User: The target is a DUF4286 family protein from Chitinophagaceae: MLIYNITMQAEWQIHDAWLLWMYETYLPYAMESGCFEKYQLVQLLETDDSEGPTYALQLYAQSKADYNRYLELYLPQIEHQSLEKWEGSLVSFATLMQVVE

The starting binder is a nanobody, numbered sequentially along its chain: QVQLQESGGGLVQAGGSLRLSCAASGYTSGIPVMGWYRQAPGKEREFVAAIINGRSEVYADSVKGRFTISRDNAKNTVYLQMNSLKPEDTAVYYCAAIPPDPSLPRYWGQGTQVTVSS

Predicted structure:
Amino acid sequence: MLIYNITMQAEWQIHDAWLLWMYETYLPYAMESGCFEKYQLVQLLETDDSEGPTYALQLYAQSKADYNRYLELYLPQIEHQSLEKWEGSLVSFATLMQVVE
Amino acid sequence: QVQLQESGGGLVQAGGSLRLSCAASGYTSGIPVMGWYRQAPGKEREFVAAIINGRSEVYADSVKGRFTISRDNAKNTVYLQMNSLKPEDTAVYYCAAIPPDPSLPRYWGQGTQVTVSS
């Protein structure tokens, strides 16, 4: 089981609208790809949130092949939408993790 | 499945107030977002307000400062308090819920009419 973890910092001025967009648009799109079995959206605590809160979206893939299919076929479109909508008010980076336990 | 039932619509004079309710029934565990949309005759359905799992409230610019969304988790009910109503608020108001499984479609209520007379 792999976790595609996307860390996102949303500036305070966009935070509420961005969180709604995550539930209305991003999560349905990611899950409808069929590449992931489940998700978890969490907020990072004990971080510098002076410019905005930081969240992690964890997308659980059964295989590396599912993760690679998402990156190649699905991710570019939603990243493009996100950049158009939020521009520099949303900063993100991703890590691929392996479930150990 | 989730079923949504709106109530509280009606006729009110401009400047008046109404409170809409939306009760969710069925498999309501873990619904992350509940909210309100409205549709005036001849127009597209538009966003009004949403509440995200007790964390965030989002309002359309046209209603900000006049409308307040709230949620009673024990009753699985969302409310829209509408103050300082204007004739342009006249519409059918629809309750909506986003299921915890994002691959499922959004749930919609049947709508309740709000009419604001001048």

Model: Every structure and outcome here reflects a computed view of the interface, not a laboratory measurement.

User: Does A50M reduce the binder's hold on the target?

Model: Yes, the predicted hold is greatly reduced. A50 in CDR2 rests against target L20, whereas the mutant cannot be placed reliably on the target. Methionine may be too long for that space.

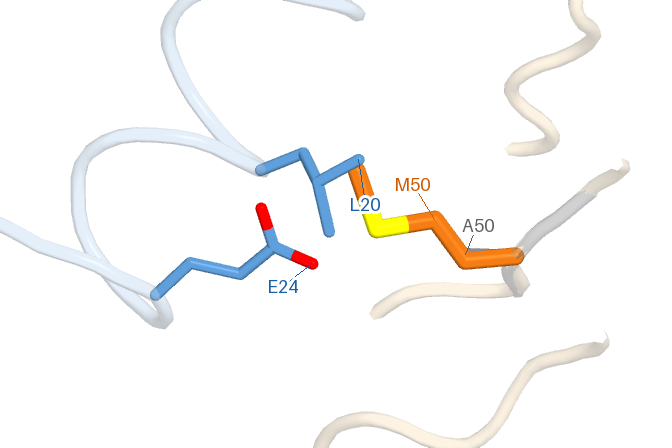
A50M, overlaid on the earlier pose near target L20 and E24, with the old side chain gray, the new one orange and target residues blue. Dashes in these pictures mark polar contacts in a single prediction; the text follows the consensus of the predictions, so the two can differ.

User: What happens to binding with S103H?

Model: Predicted binding gets much weaker. S103 in CDR3 only grazes target M31 and E32, and with histidine no dependable binding arrangement emerges. Its bulky ring may fit poorly beside this helix.

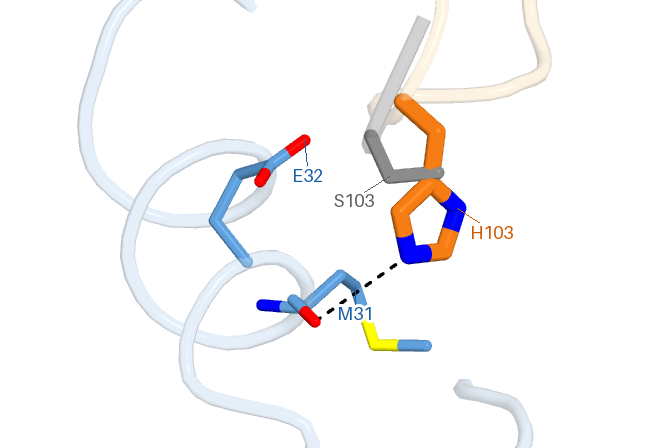
S103H beside target M31 and E32.

User: Would P32V with S56R be preferred over the reference, the best design so far?

Model: No, the reference is predicted to bind better. Binder position 32 in CDR1 still touches target Y23, but position 56 in CDR2 trades its hydrogen bond and packing with target D16 for contact with target H15. Among other shifts, binder R55 loses its hydrogen bond to target Q43. Neither substitution can be blamed alone.

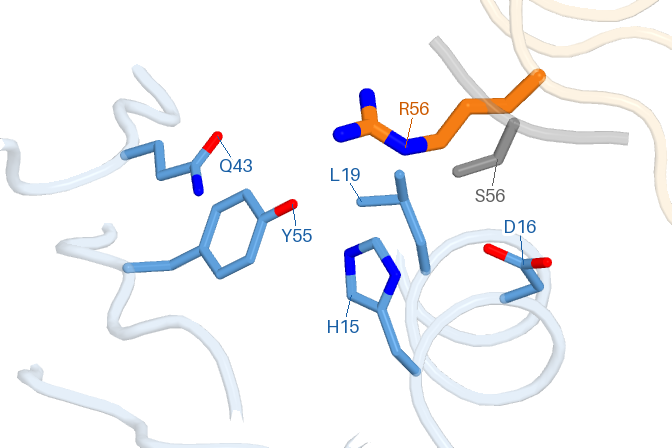
S56R with target H15, D16, L19, Q43 and Y55.

User: If I introduce R55N, does binding go down?

Model: Yes, it is predicted to drop. R55 in CDR2 hydrogen-bonds to target Q43, while asparagine makes no lasting contact, probably because it is too short.

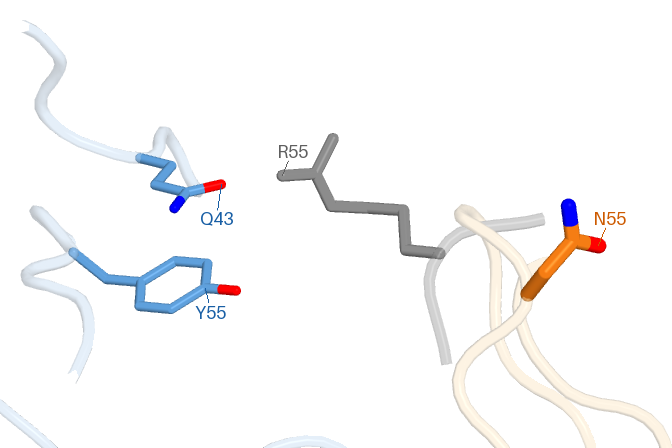
R55N near target Q43 and Y55.

User: Would the S56Y mutant lose grip?

Model: No, its modelled grip tightens, and it becomes the reference. Serine's hydrogen bond to target D16 gives way to tyrosine lying against target H15, D16 and L19. Binder V33 also gains contact with target L20, though binder R55 loses its bond to target Q43. The ring's broader coverage of the helix plausibly outweighs the lost bonds.

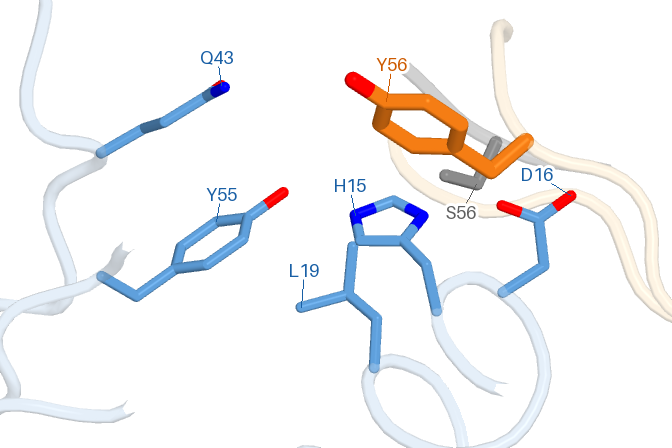
S56Y with target H15, D16, L19, Q43 and Y55.

User: How does S103P fare against that reference?

Model: It fares far better in the predictions and is carried forward. Serine has no consistent contact here, whereas proline meets target E32. Binder L104 now engages target L27, P28 and Y39, while binder P102 releases the first two and binder I98 leaves target Y23. Proline restricts the backbone, so it may hold CDR3 in a shape that presents its leucine.

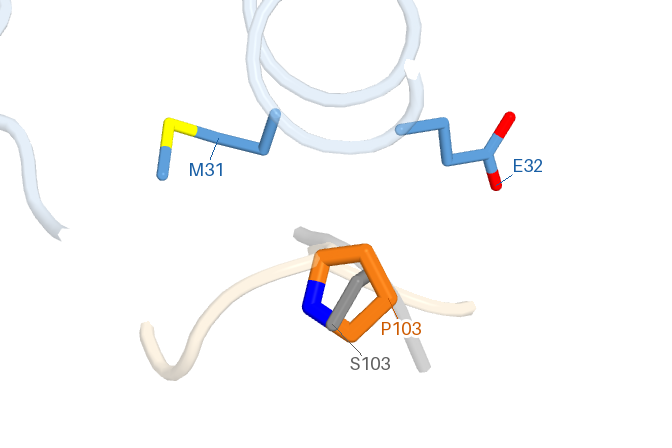
S103P beside target M31 and E32.

User: Does R106K weaken the hold?

Model: No, the computed hold is about the same, and the reference keeps arginine. Either CDR3 side chain lies against target E24 and forms a salt bridge with it, suggesting that the positive charge matters more than its exact shape.

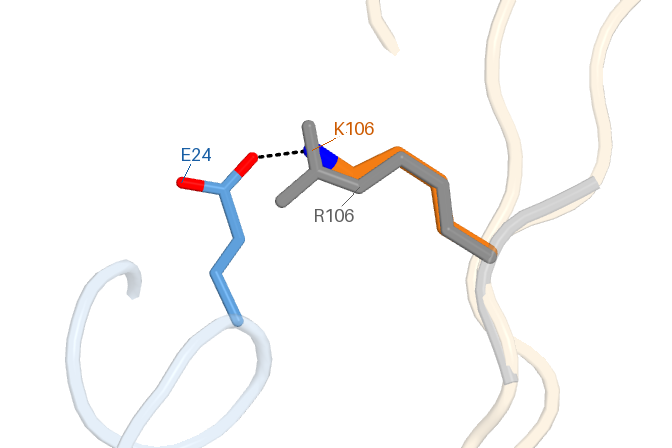
R106K next to target E24.

User: What happens if we combine P32N and L104I?

Model: Binding is predicted to weaken sharply. Binder N32 keeps the contact with target Y23, which gains a hydrogen bond from binder N53. In CDR3, I104 retains target L27, P28 and Y39 and adds M31. These contacts neither explain the loss nor single out a substitution.

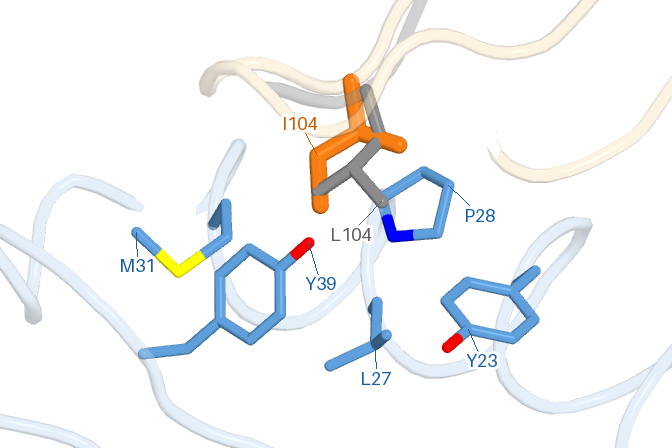
L104I among target Y23, L27, P28, M31 and Y39.

User: Would P32N alone be preferred over the reference?

Model: No, the reference has far better predicted binding. Asparagine still touches target Y23, but binder L104 loses target L27, P28 and Y39. A polar amide may suit the spot beside the aromatic ring poorly and unsettle the wider interface. P32N is enough for a large loss, leaving the effect of L104I unknown.

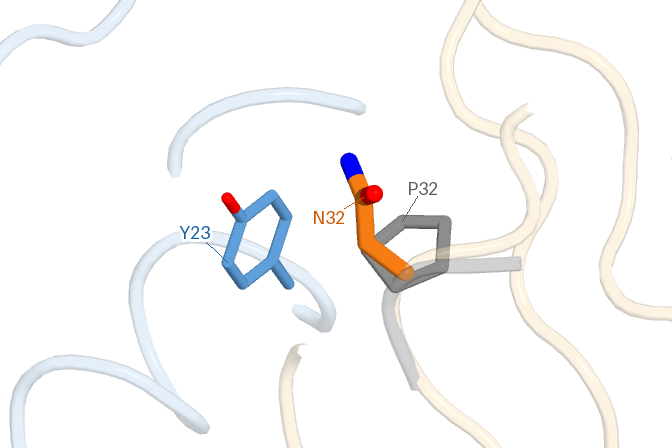
P32N next to target Y23.

User: So if I introduce P102L, does binding go down?

Model: Yes, computed binding drops. Leucine keeps this CDR3 position's contacts with target M31 and Y39 and adds K38, but the backbone hydrogen bond from binder P100 to target Y39 disappears. Proline may support the loop shape that bond needs.

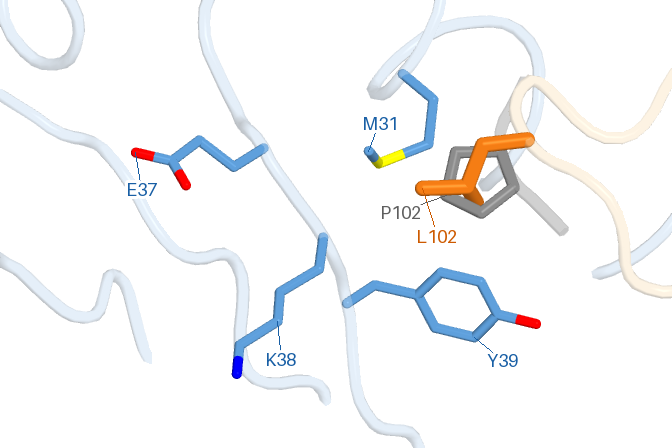
P102L with target M31, E37, K38 and Y39.

User: If the V58I mutant were made, would it lose grip?

Model: Yes, its grip is expected to loosen. V58 in CDR2 sits against target D16, A17 and L20. Isoleucine loses the A17 contact, and binder V33 comes off target L20. Even one extra carbon may disturb the close fit against this helix.

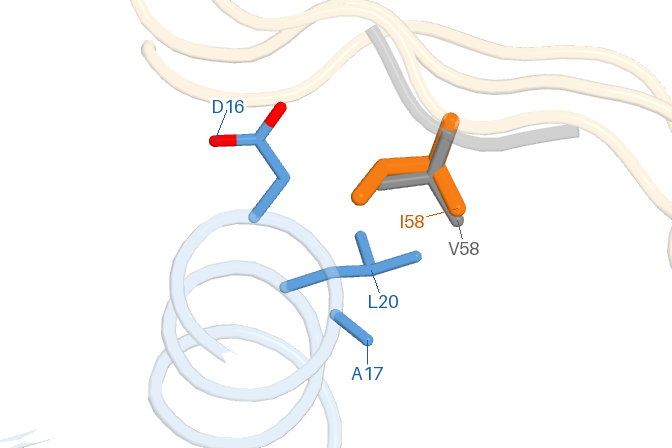
V58I beside target D16, A17 and L20.

User: Briefly, how does L104F fare?

Model: It is predicted to fare worse. Phenylalanine keeps leucine's contacts with target L27, P28 and Y39 and adds M31, but binder R106 no longer nestles against target E24. The rigid ring may displace the neighbouring part of CDR3.

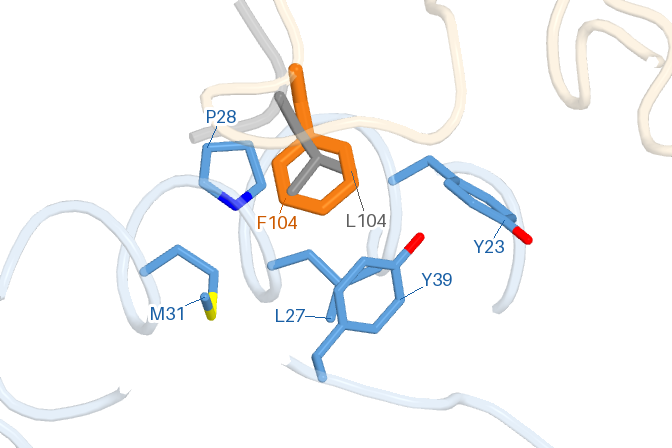
L104F among target Y23, L27, P28, M31 and Y39.

User: Does P32A reduce the hold on the target?

Model: No, the predicted hold is essentially unaffected, and the reference stays. Alanine touches target Y23 as proline does, suggesting that a small nonpolar side chain is enough and proline's ring is dispensable here.

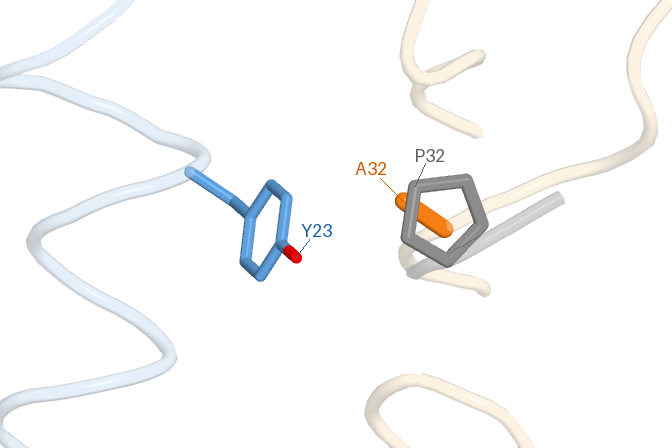
P32A next to target Y23.

User: What happens to binding if we go with L104M?

Model: Modelled binding gets weaker. Methionine retains target L27, P28 and Y39 and also reaches Y23, so lost contacts are not the explanation. Its more flexible chain may cost more to hold in place.

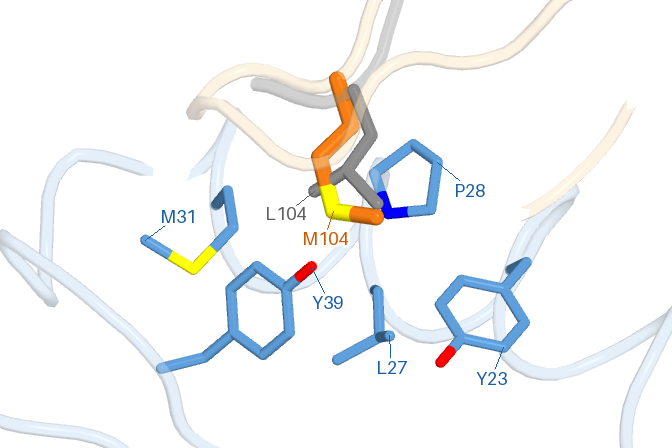
L104M among target Y23, L27, P28, M31 and Y39.

User: Would L104G be preferred for engaging the target?

Model: No, the reference is predicted to bind much better. Glycine has no side chain to fill leucine's place against target L27, P28 and Y39. Binder P103 picks up target P28 and M31, but binder P102 and R106 lose some packing. An uncovered hydrophobic patch and a floppier loop probably both contribute.

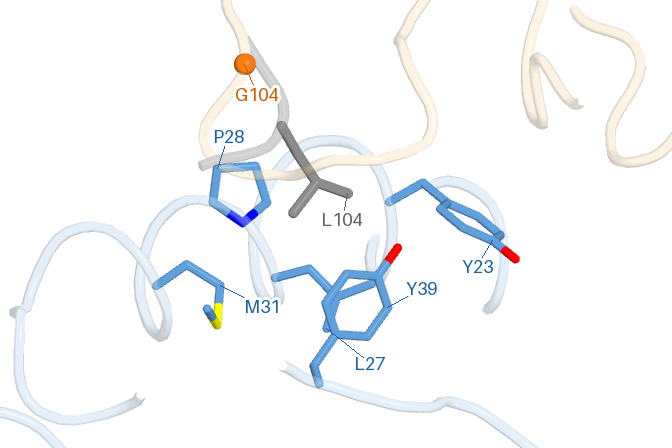
L104G among target Y23, L27, P28, M31 and Y39.

User: If I introduce Y56R and E57L together, does binding go down?

Model: Yes, predicted binding drops steeply. In CDR2, R56 still touches target H15 and D16 and gains a salt bridge to the latter, but loses target L19. Binder position 57 only brushes target D16 either way. The charge pair may be a poor substitute for aromatic packing, though the two substitutions' effects cannot be separated.

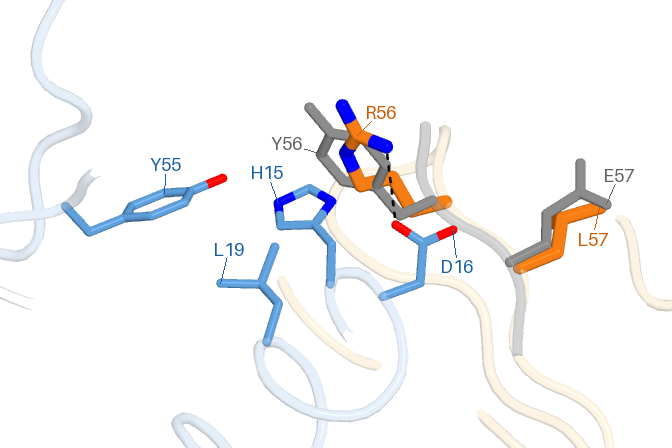
Y56R and E57L with target H15, D16, L19 and Y55.

User: Would a mutant with P32V and I52V lose grip?

Model: No, its computed grip tightens, making it the reference. Binder V32 still meets target Y23, and V52 in CDR2 keeps isoleucine's contacts with target L19, L20 and Y23. The unchanged contacts do not explain the gain. The valines may fit better around their shared tyrosine, but neither can take the credit alone.

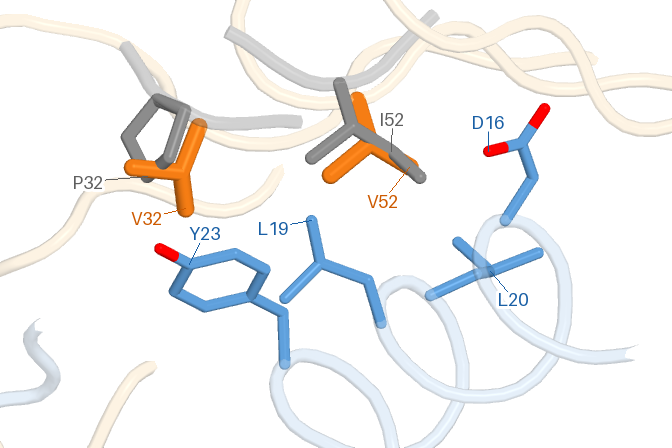
I52V and P32V with target D16, L19, L20 and Y23.

User: How does L104F fare on this new reference?

Model: It fares far worse in the predictions. Phenylalanine again adds target M31 to leucine's contacts with target L27, P28 and Y39, which does not account for the drop. Losing in both backgrounds suggests that shape matters more here than reach.

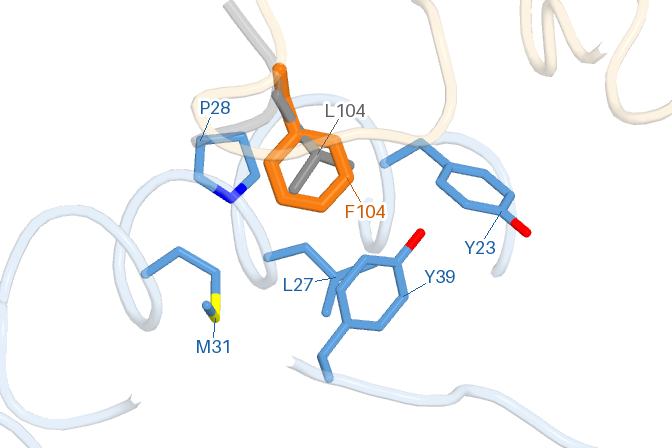
L104F among target Y23, L27, P28, M31 and Y39.

User: Which design is best overall?

Model: The one carrying P32V, I52V, S56Y and S103P. It has a confidently modelled interface and is predicted to bind far better than the start.

Its sequence is: QVQLQESGGGLVQAGGSLRLSCAASGYTSGIVVMGWYRQAPGKEREFVAAIVNGRYEVYADSVKGRFTISRDNAKNTVYLQMNSLKPEDTAVYYCAAIPPDPPLPRYWGQGTQVTVSS

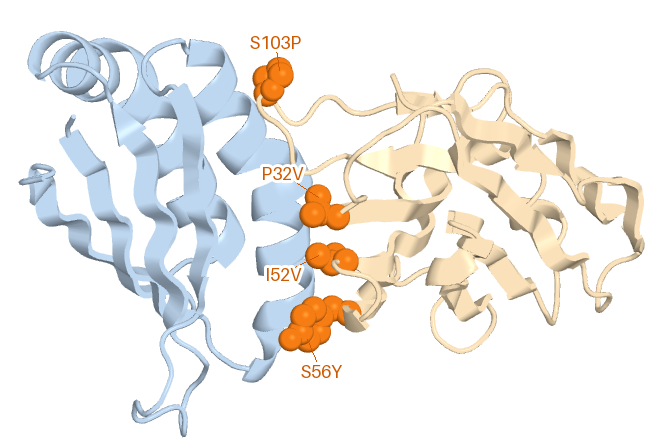
The final complex, with the target pale blue, the binder pale orange and side chains that differ from the start as orange spheres.

User: What does this target want from a binder?

Model: The predictions favor closely fitted, mostly nonpolar side chains along its helical surface. Target L19, L20 and Y23 are covered by binder V32, V33, F47, A50, V52 and V58, with an aromatic Y56 spanning target H15, D16 and L19.

In CDR3, they favor prolines at 102 and 103 and a leucine at 104 against target L27, P28 and Y39. Polar contacts complete the interface: the backbone of binder P100 bonds to target Y39, while target E24 takes a hydrogen bond from framework Y37 and a salt bridge from arginine or lysine at binder position 106.

On the binder, the predictions argue against extra bulk at 50 and 58, asparagine at 32 or 55, leucine at 102, histidine at 103, and glycine, methionine or phenylalanine at 104. Arginine at 56 is doubtful, though it appears only in paired substitutions. Touching more of the target does not by itself improve predicted binding.